# Substitutions in a minibinder against Mce-associated membrane protein

The target was an Mce-associated membrane protein, and the sequence used may represent a single domain of it.

Target sequence: MVLAVVGTISAFALTANRDDQAATGSGPSPTPSVTATPAPAAPPTVAGEIDADEAQLTIQTALAAPIGTAGTSADLAAVLKDVAVDAYAAEVEAQWQELISQGWSIDGSPTLVSTEVTSLSADAEPPTAEITACVDSSAVTMLDANGDPIGDDSAKTPRALHLFTLIQGTDDIWRISAHGFPNDPTC

The site combined a helical face, several strands bearing hydrophobic side chains, and loops rich in polar and charged groups. The design placed against it was a 92-residue minibinder.

Starting binder: MKKKYPSSQFYASVESIELHNEFFKKLAKEYGVEYDEAKNSISYEEKMKIVKEVPFEKSGEVLKEFTEEQVEMIKSAYEYVKLRVKVYEAKQ

The predicted pose of the binder on its target:
């Protein structure tokens, strides 16, 4: 039922609209198939618009992507299709290749503490947004092929600012195109 | 054998970020590779440009400023950025 929690969040605003046909005391029929008018409006689809919630969802999805389960580059591309392009897609694929070639695995995923849209160039081609996110990696453990932890976990500060560039495709979907870190990543 | 260090995306800490950024900025300055300092950051795209222009074998003078453990972390970061270049160019 863990996935249902995510589903309830995504349906938080739209579930009420699914009840449109019940404007006048409708029957108890199971109505997964819609016979009513269009579903409620999704988040704004105006070209060049993105808010902090949409940016957070995109980044959360990318950071939580189950790349360790991908067996081929095509599997990975499918996982990242709606969340990553350009240099960022290459970043994730390189990380995936490192995991596969070394036999490493990842337990846990980073969490977003905060997300801010710091710049929006709605008239750029493609439309472009710059996002600053405070990302906490304390729940992440990387394991080698023997199941032993890798990395240096002593005296580490596992929460830091990440910089993301998002671009909007011609399909109106915002994807991460670039990633970096500010000079002072403290958060 | 020496300790392995994962890529920064999965195990990013303030300390690792600062170390990697310091190295790449010094490498860029030593070998005249320009990057957008106005962004108050150094992006992975800029790190990729540096890696394409400055082979790791030429980083010896910059590496003298770092400890042995730091050099191992730096080498891992450099090789990771080099892998990203390879992956990115294969997608062109």
């Amino acid at each position: 039922m863990v996935l249902a929690v995510v589903g309830t969040i995504s349906a938080f605003a739209l579930t009420a609209n699914r009840d449109d046909q019940a404007a006048t005391g409708s029957g108890p029929s199971p109505t997964p198939s819609v016979t009513a008018t269009p579903a409620p409006a999704a988040p704004p689809t105006v070209a060049g618009e993105i808010d902090a919630d949409e940016a957070q969802l995109t980044i959360q999805t990318a950071l939580a992507a189950p790349i360790g389960t991908a067996g081929t580059s095509a599997d990975l591309a499918a996982v990242l299709k709606d969340v990553a392009v350009d240099a960022y897609a290459a970043e994730v694929e390189a990380q995936w290749q490192e995991l596969i070639s070394q036999g490493w695995s990842i337990d846990g995923s980073p969490t977003l503490v905060s997300t801010e849209v710091t710049s929006l160039s709605a008239d750029a081609e493609p439309p472009t947004a710059e996002i600053t996110a405070c990302v906490d990696s304390s729940a992440v453990t990387m394991l080698d092929a023997n199941g032993d932890p890798i990395g240096d976990d002593s005296a580490k500060t596992p929460r830091a600012l990440h910089l993301f560039t998002l671009i909007q495709g011609t399909d109106d979907i915002w994807r991460i195109s670039a990633h970096g870190f500010p000079n002072d990543p403290t958060c | 054998m020496k300790k392995k260090y994962p890529s920064s995306q999965f195990y990013a800490s303030v300390e690792s970020i600062e170390l990697h950024n310091e190295f790449f900025k010094k490498l860029a300055k030593e070998y005249g590779v320009e990057y957008d300092e106005a962004k108050n950051s150094i992006s992975y795209e800029e790190k990729m440009k540096i890696v394409k222009e400055v082979p790791f074998e030429k980083s010896g003078e910059v590496l003298k400023e770092f400890t042995e453990e730091q050099v191992e972390m730096i080498k891992s970061a450099y090789e990771y950025v080099k892998l990203r270049v390879k992956v990115y160019e294969a997608k062109q």

The binder's N-terminal loop ran past target Gly151 and Gln95, and its first helix lay against target Lys156, Thr157 and Pro185. A segment around binder Asn40 followed target Phe181 to Asn183, while the fourth helix covered the target's helical face around Ala90 and Ala94.

All structures and effects on binding described here were computed and would need testing by experiment. Each mutant was built on the current lead and compared with it, beginning with the starting binder.

## Gln9His and Glu15Gln

The mutant carrying Gln9His and Glu15Gln scored below the current lead. In the binder's first helix, Glu15 had rested against target Lys156 and Thr157, hydrogen bonding to both the backbone and side chain of the threonine. Gln15 only grazed Lys156, and the backbone bonds from binder Val14 to target Thr157 and from binder Lys3 to target Gly151 were lost. In the N-terminal loop, position 9 moved from target Gln95 to Phe181. Losing the carboxylate was a plausible cause, although the two substitutions were not separated.

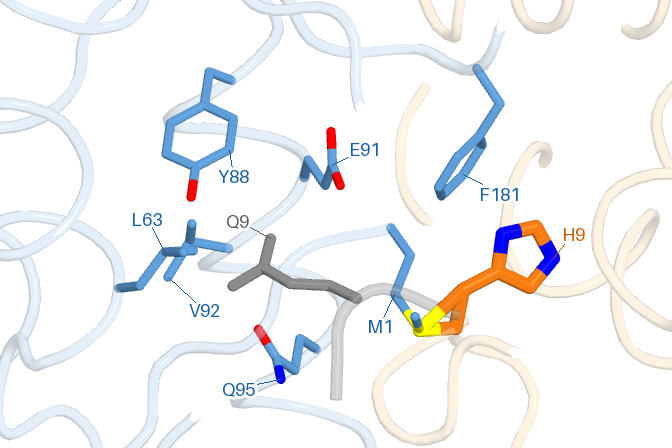
Gln9His near target Gln95 and Phe181, with the old side chain in gray, the new one in orange and target residues in blue. These views use one predicted model apiece and draw its polar contacts as dashes; some don't hold up in repeat predictions, and the text doesn't count them.

## Glu15Trp

On its own, Glu15Trp also scored below the current lead. The tryptophan barely reached target Thr157, the glutamate's hydrogen bonds disappeared, and binder Val14 and Lys3 again lost theirs. An indole cannot accept hydrogen bonds as a carboxylate does, which suggested that this target loop needed a polar partner more than extra surface.

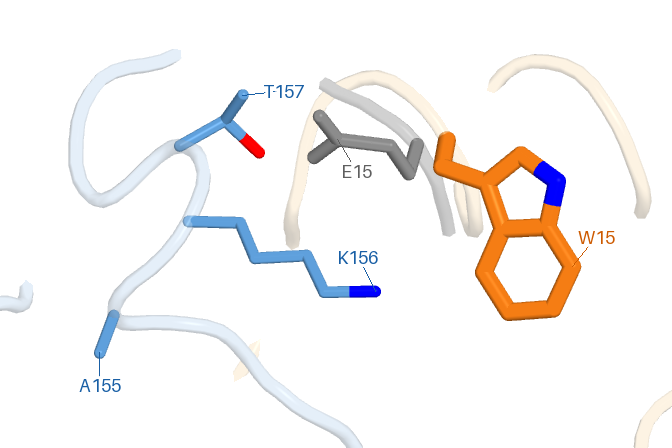
Glu15Trp beside target Ala155, Lys156 and Thr157.

## Gln9Leu

Gln9Leu scored about level with the current lead and was not kept. The glutamine had touched target Gln95, whereas leucine also reached Tyr88, Glu91 and Val92. This broader contact brought no predicted benefit. Binder Lys3 lost its bond here too, so that loss alone was unlikely to explain the preceding results.

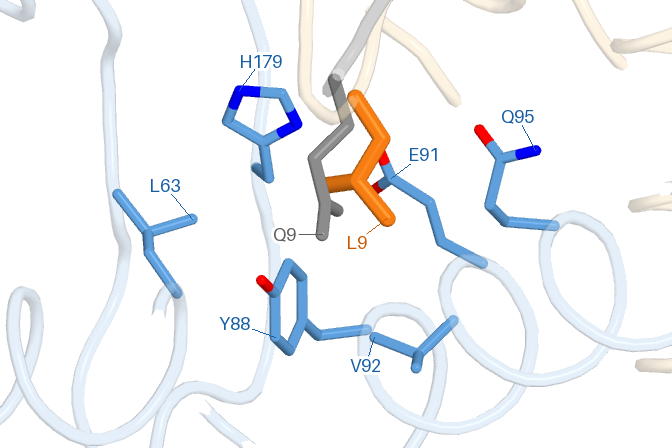
Gln9Leu among target Tyr88, Glu91, Val92 and Gln95.

## Lys3Ser

With Lys3Ser the score was essentially unchanged, and the lead stayed in place. Near the binder's N-terminus, lysine had donated a hydrogen bond to the backbone of target Gly151. The shorter serine only brushed that residue and target Trp104, so the bond appeared dispensable.

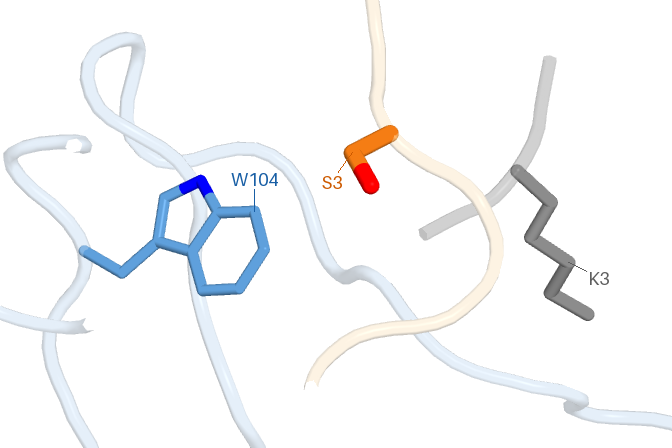
Lys3Ser near target Trp104, with the old binder laid onto the new pose.

## Phe10Ile

The Phe10Ile mutant scored on a par with the current lead and was set aside. The loop phenylalanine had nestled against target Ile67, Gln95 and Ile106, while isoleucine met Leu63 in a shifted pose. Binder Tyr11 picked up target Ile106 and Pro110, possibly compensating for the missing ring.

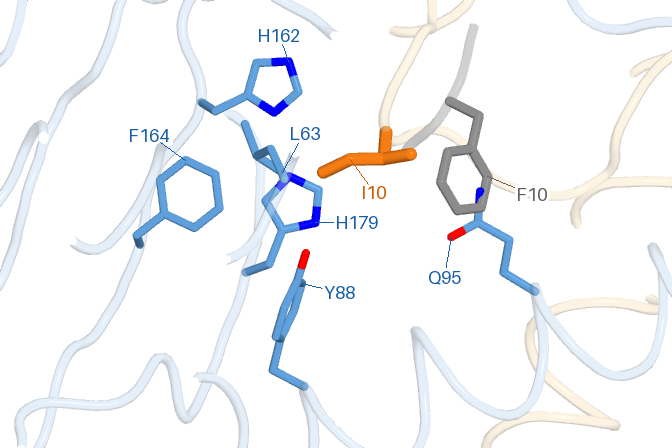
Phe10Ile near target Leu63 and Gln95, with the old binder superimposed on the new pose.

## Ser13Glu

Ser13Glu scored below the current lead. Just ahead of the binder's first helix, serine had lain against target Lys156. Glutamate contacted target Ala155 instead and formed no salt bridge with the lysine. Binder Glu15 also lost its packing on this loop and its bond to the backbone of target Thr157, suggesting that a second, nearby acid disturbed its fit.

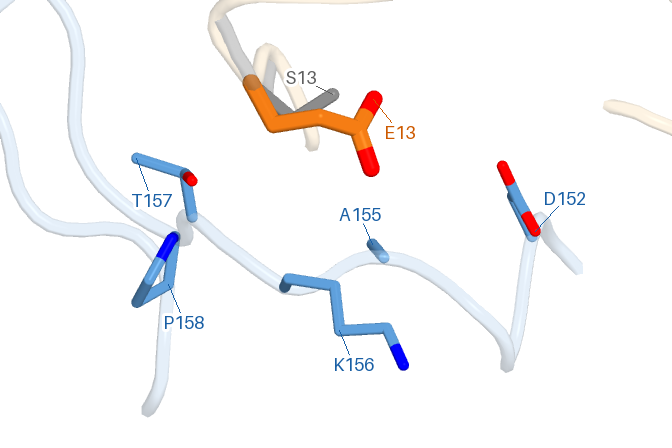
Ser13Glu alongside target Ala155, Lys156 and Thr157.

## Ser7Thr and Glu15Tyr

Together, Ser7Thr and Glu15Tyr scored below the current lead. Loop position 7 exchanged a hydrogen bond to target Gln95 for bonds to Glu98, while Tyr15 made no lasting contact. The pose shifted, and binder Val14 lost its backbone bond to target Thr157. This resembled the earlier replacements of Glu15, though a contribution from Thr7 could not be excluded.

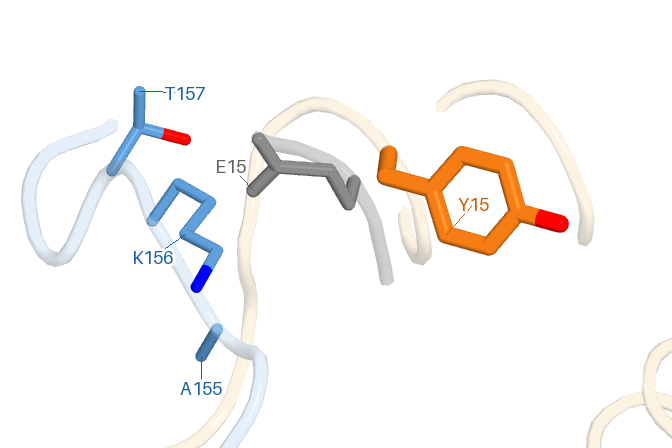
Glu15Tyr with target Ala155, Lys156 and Thr157.

## Gln9Phe

Gln9Phe roughly matched the current lead and was not carried forward. The ring gave up the glutamine's contact with target Gln95 and found no stable partner. Since leucine had made broader contact for a similar score, packing at binder position 9 seemed to matter little.

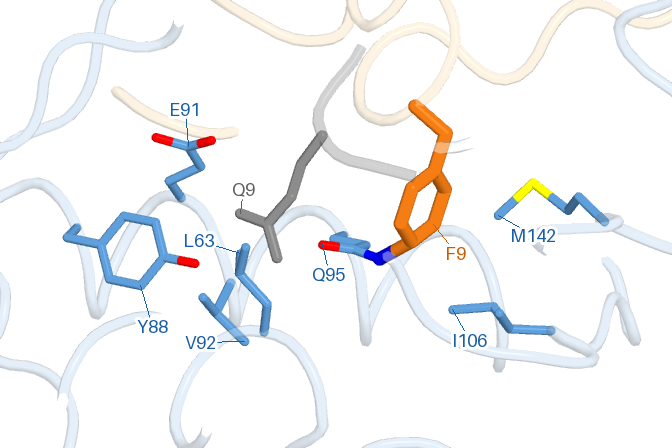
Gln9Phe near target Tyr88, Val92 and Gln95.

## Ser8Leu and Met73Glu

The pairing of Ser8Leu and Met73Glu scored above the current lead and replaced it. Loop position 8 stayed against target Phe181, now offering a larger hydrophobic side chain to the ring. In the fourth helix, Met73 had lacked a consistent contact, but Glu73 formed a salt bridge with target Lys156. Binder Ser16 gained a hydrogen bond to the same lysine. Either substitution, or both, could have supplied the gain.

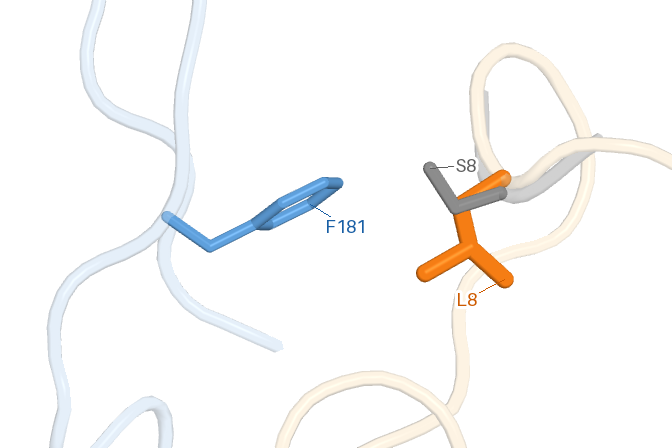
Ser8Leu next to target Phe181.

## Phe10Leu and Asn21Thr

Phe10Leu with Asn21Thr scored about the same as the new lead, and neither was retained. Leucine preserved contact with target Gln95 and Ile106 and traded Ile67 for Pro110, so an aliphatic group seemed adequate for this patch. In the binder's first helix, Asn21 had only skimmed target Phe181 to Asn183, and threonine kept a faint contact with Asn183.

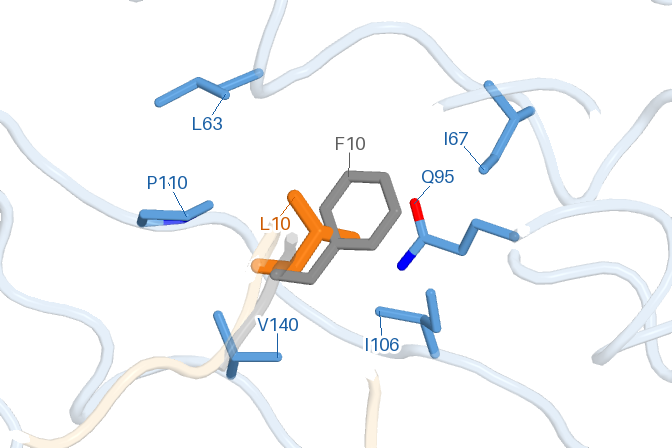
Phe10Leu among target Ile67, Gln95, Ile106 and Pro110.

## Phe10Tyr and Glu73Tyr

Combining Phe10Tyr and Glu73Tyr gave a score below the current lead. Tyr10 retained the phenylalanine's partners and added target Pro110, but Tyr73 lost the salt bridge to target Lys156 without replacing it. The binder's N-terminus also gained salt bridges while losing packing against target Trp104 and Ile150. Removal of the charge at position 73 was a likely contributor, but this pair did not isolate it.

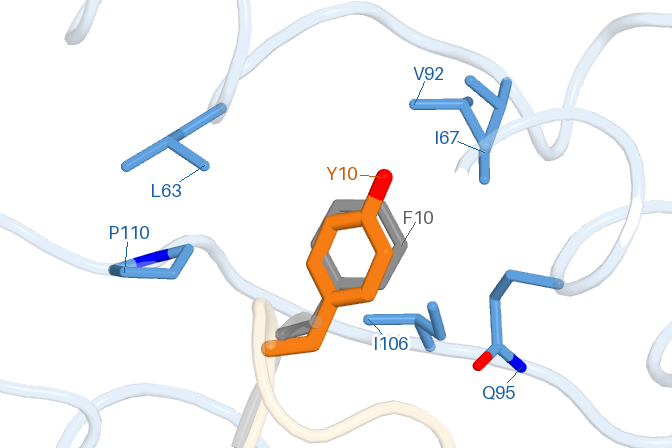
Phe10Tyr with target Ile67, Gln95, Ile106 and Pro110.

## Lys25Gln

Lys25Gln scored far above the current lead and was carried forward. Both side chains hydrogen bonded to target Asn183 from the binder's first helix, so the visible differences lay elsewhere. Binder Asn21 gained a bond to Asn183, binder Ile42 paired its backbone with target Phe181, and binder Val14 reached target Thr186. Binder Ser7 lost its bonds to target Glu98.

A neutral amide can both donate and accept hydrogen bonds, whereas lysine's side chain only donates. Glutamine may therefore have let a wider polar network settle around this stretch of the target.

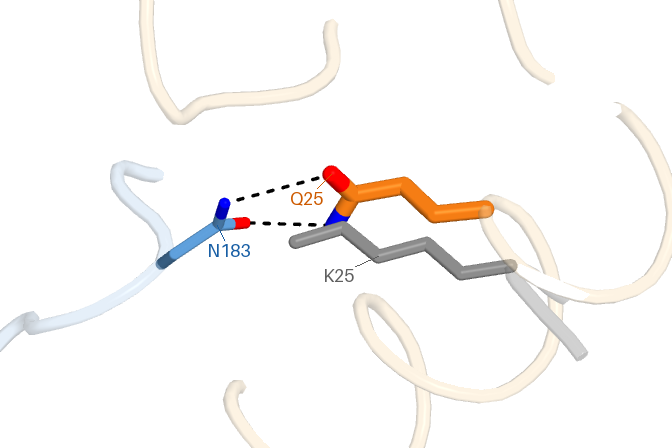
Lys25Gln beside target Asn183.

## Tyr80Met

Tyr80Met left the score about even with the current lead and was not adopted. From the fourth helix, tyrosine had bonded to the backbone of target Glu91 and leaned on Ala94 and Gln95. Methionine lay against target Ala94 and Glu98, suggesting that nonpolar coverage could serve without the hydroxyl.

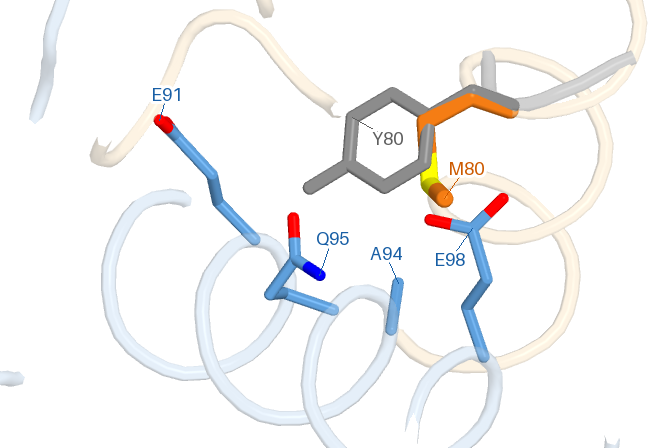
Tyr80Met facing target Glu91, Ala94, Gln95 and Glu98.

## Glu15Arg and Tyr88Glu

The mutant with Glu15Arg and Tyr88Glu scored below the current lead. Arg15 formed a salt bridge with target Asp152 but surrendered the hydrogen bonds to Thr157. Near the end of the fourth helix, binder Tyr88 had covered target Ala87 and Ala90, whereas glutamate touched only Ala90. Both the missing bonds and a charge placed against a nonpolar patch could have been costly.

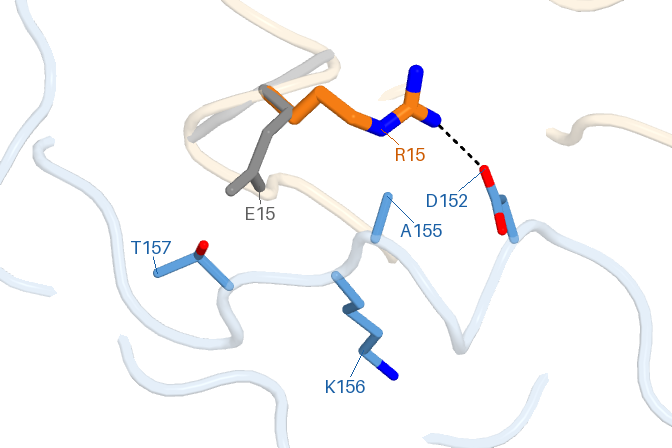
Glu15Arg near target Asp152, Lys156 and Thr157.

## Tyr11Phe and Asn21Trp

Tyr11Phe plus Asn21Trp scored far below the current lead. Loop residue Tyr11 had contacted target Ser137, Gly151 and Pro158, while phenylalanine met Val140 instead. Binder Asn21 had hydrogen bonded to target Asn183 and the backbone of Phe181 and Pro182, but tryptophan merely rested on Asn183. Binder Gln25 and Asn40 also lost bonds to that asparagine. The bulky indole probably disrupted the polar network, although the share due to Phe11 remained unknown.

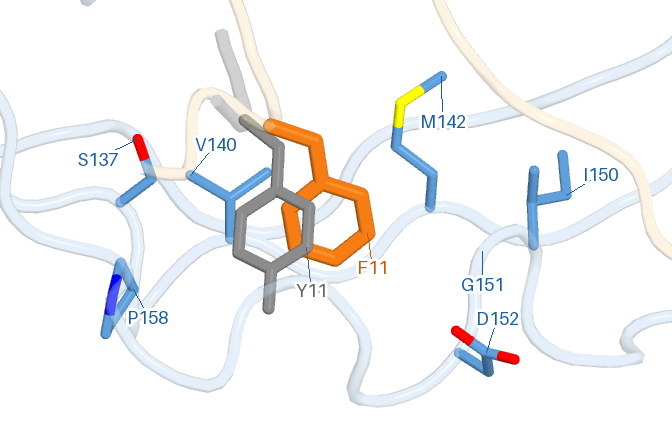
Tyr11Phe among target Ser137, Val140, Gly151 and Pro158.

## Glu73Leu

The single substitution Glu73Leu scored below the current lead. Leucine could not maintain the salt bridge to target Lys156 and scarcely touched Asp152. Binder Leu8 and Ile42 also lost their contacts with target Phe181. This result isolated position 73 and supported the inference that its negative charge was useful.

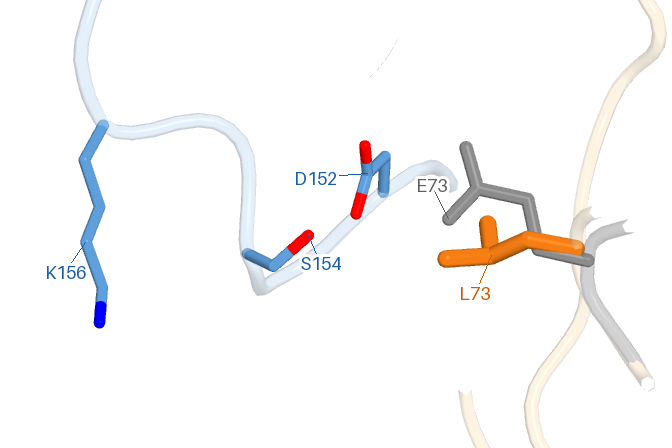
Glu73Leu near target Asp152, Ser154 and Lys156.

## Ile42Met and Arg84Ile

Ile42Met with Arg84Ile scored above the current lead, and both were kept. In the binder's strand, Met42 maintained the backbone bond to target Phe181. In the fourth helix, Ile84 gave up arginine's salt bridge to target Glu91, still packed against Glu91 and Ala94, and added Ala90. Neighbouring binder Leu83 gained contact with target Gln97. A compact hydrophobic residue may have suited this alanine-rich face, but neither substitution was tested alone.

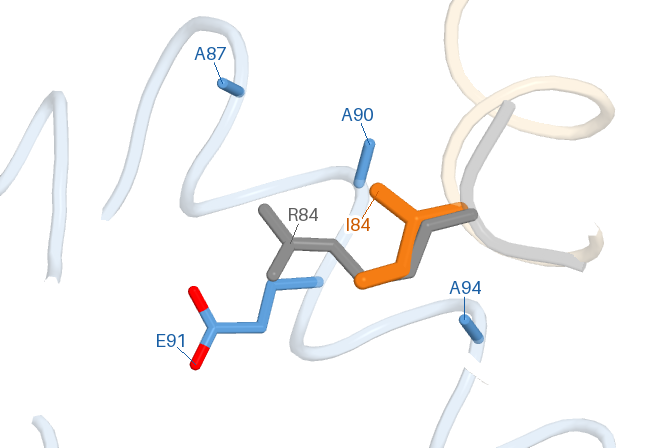
Arg84Ile facing target Ala87, Ala90, Glu91 and Ala94.

## The final design and the target's preferences

The best design carried Ser8Leu, Lys25Gln, Ile42Met, Met73Glu and Arg84Ile. It scored far above the starting binder, and its interface was predicted with confidence.

Final binder: MKKKYPSLQFYASVESIELHNEFFQKLAKEYGVEYDEAKNSMSYEEKMKIVKEVPFEKSGEVLKEFTEEQVEEIKSAYEYVKLIVKVYEAKQ

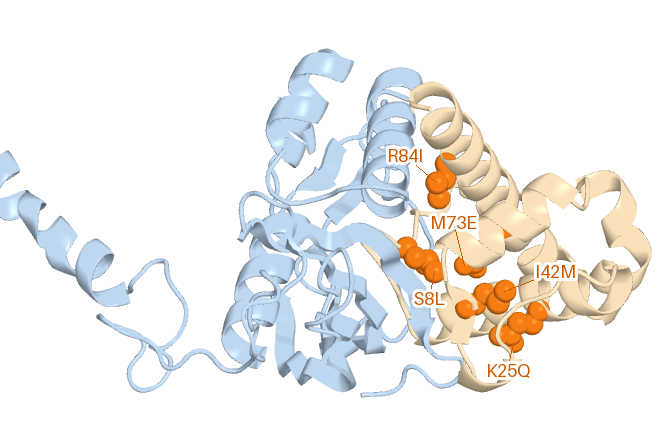
The whole final complex, with the target in pale blue, the binder in pale orange and side chains that differ from the start as orange spheres.

The predictions favored well-matched polar groups at two parts of the site. Around target Phe181 to Asn183, they favored amides at binder positions 21 and 25, backed by main-chain hydrogen bonds from positions 40 and 42, with Gln25 giving the clearest individual gain. Around target Lys156 and Thr157, they favored glutamate at binder position 15 for hydrogen bonding and at position 73 for a salt bridge.

Elsewhere the favored contacts were largely hydrophobic: binder Leu8 on target Phe181, and binder Tyr80, Ile84 and Tyr88 along the target's helical alanines. Support for Leu8, Met42 and Ile84 came only from paired substitutions. Binder positions 3 and 9 were tolerant, and positions 10 and 80 accepted other nonpolar side chains.

The predictions disfavored every mutant that replaced binder Glu15 or Glu73, as well as an added acid at position 13 and, most strongly, the combination of Phe11 with a bulky Trp21. For predicted binding, preserving the polar networks was a better guide than simply adding contacts.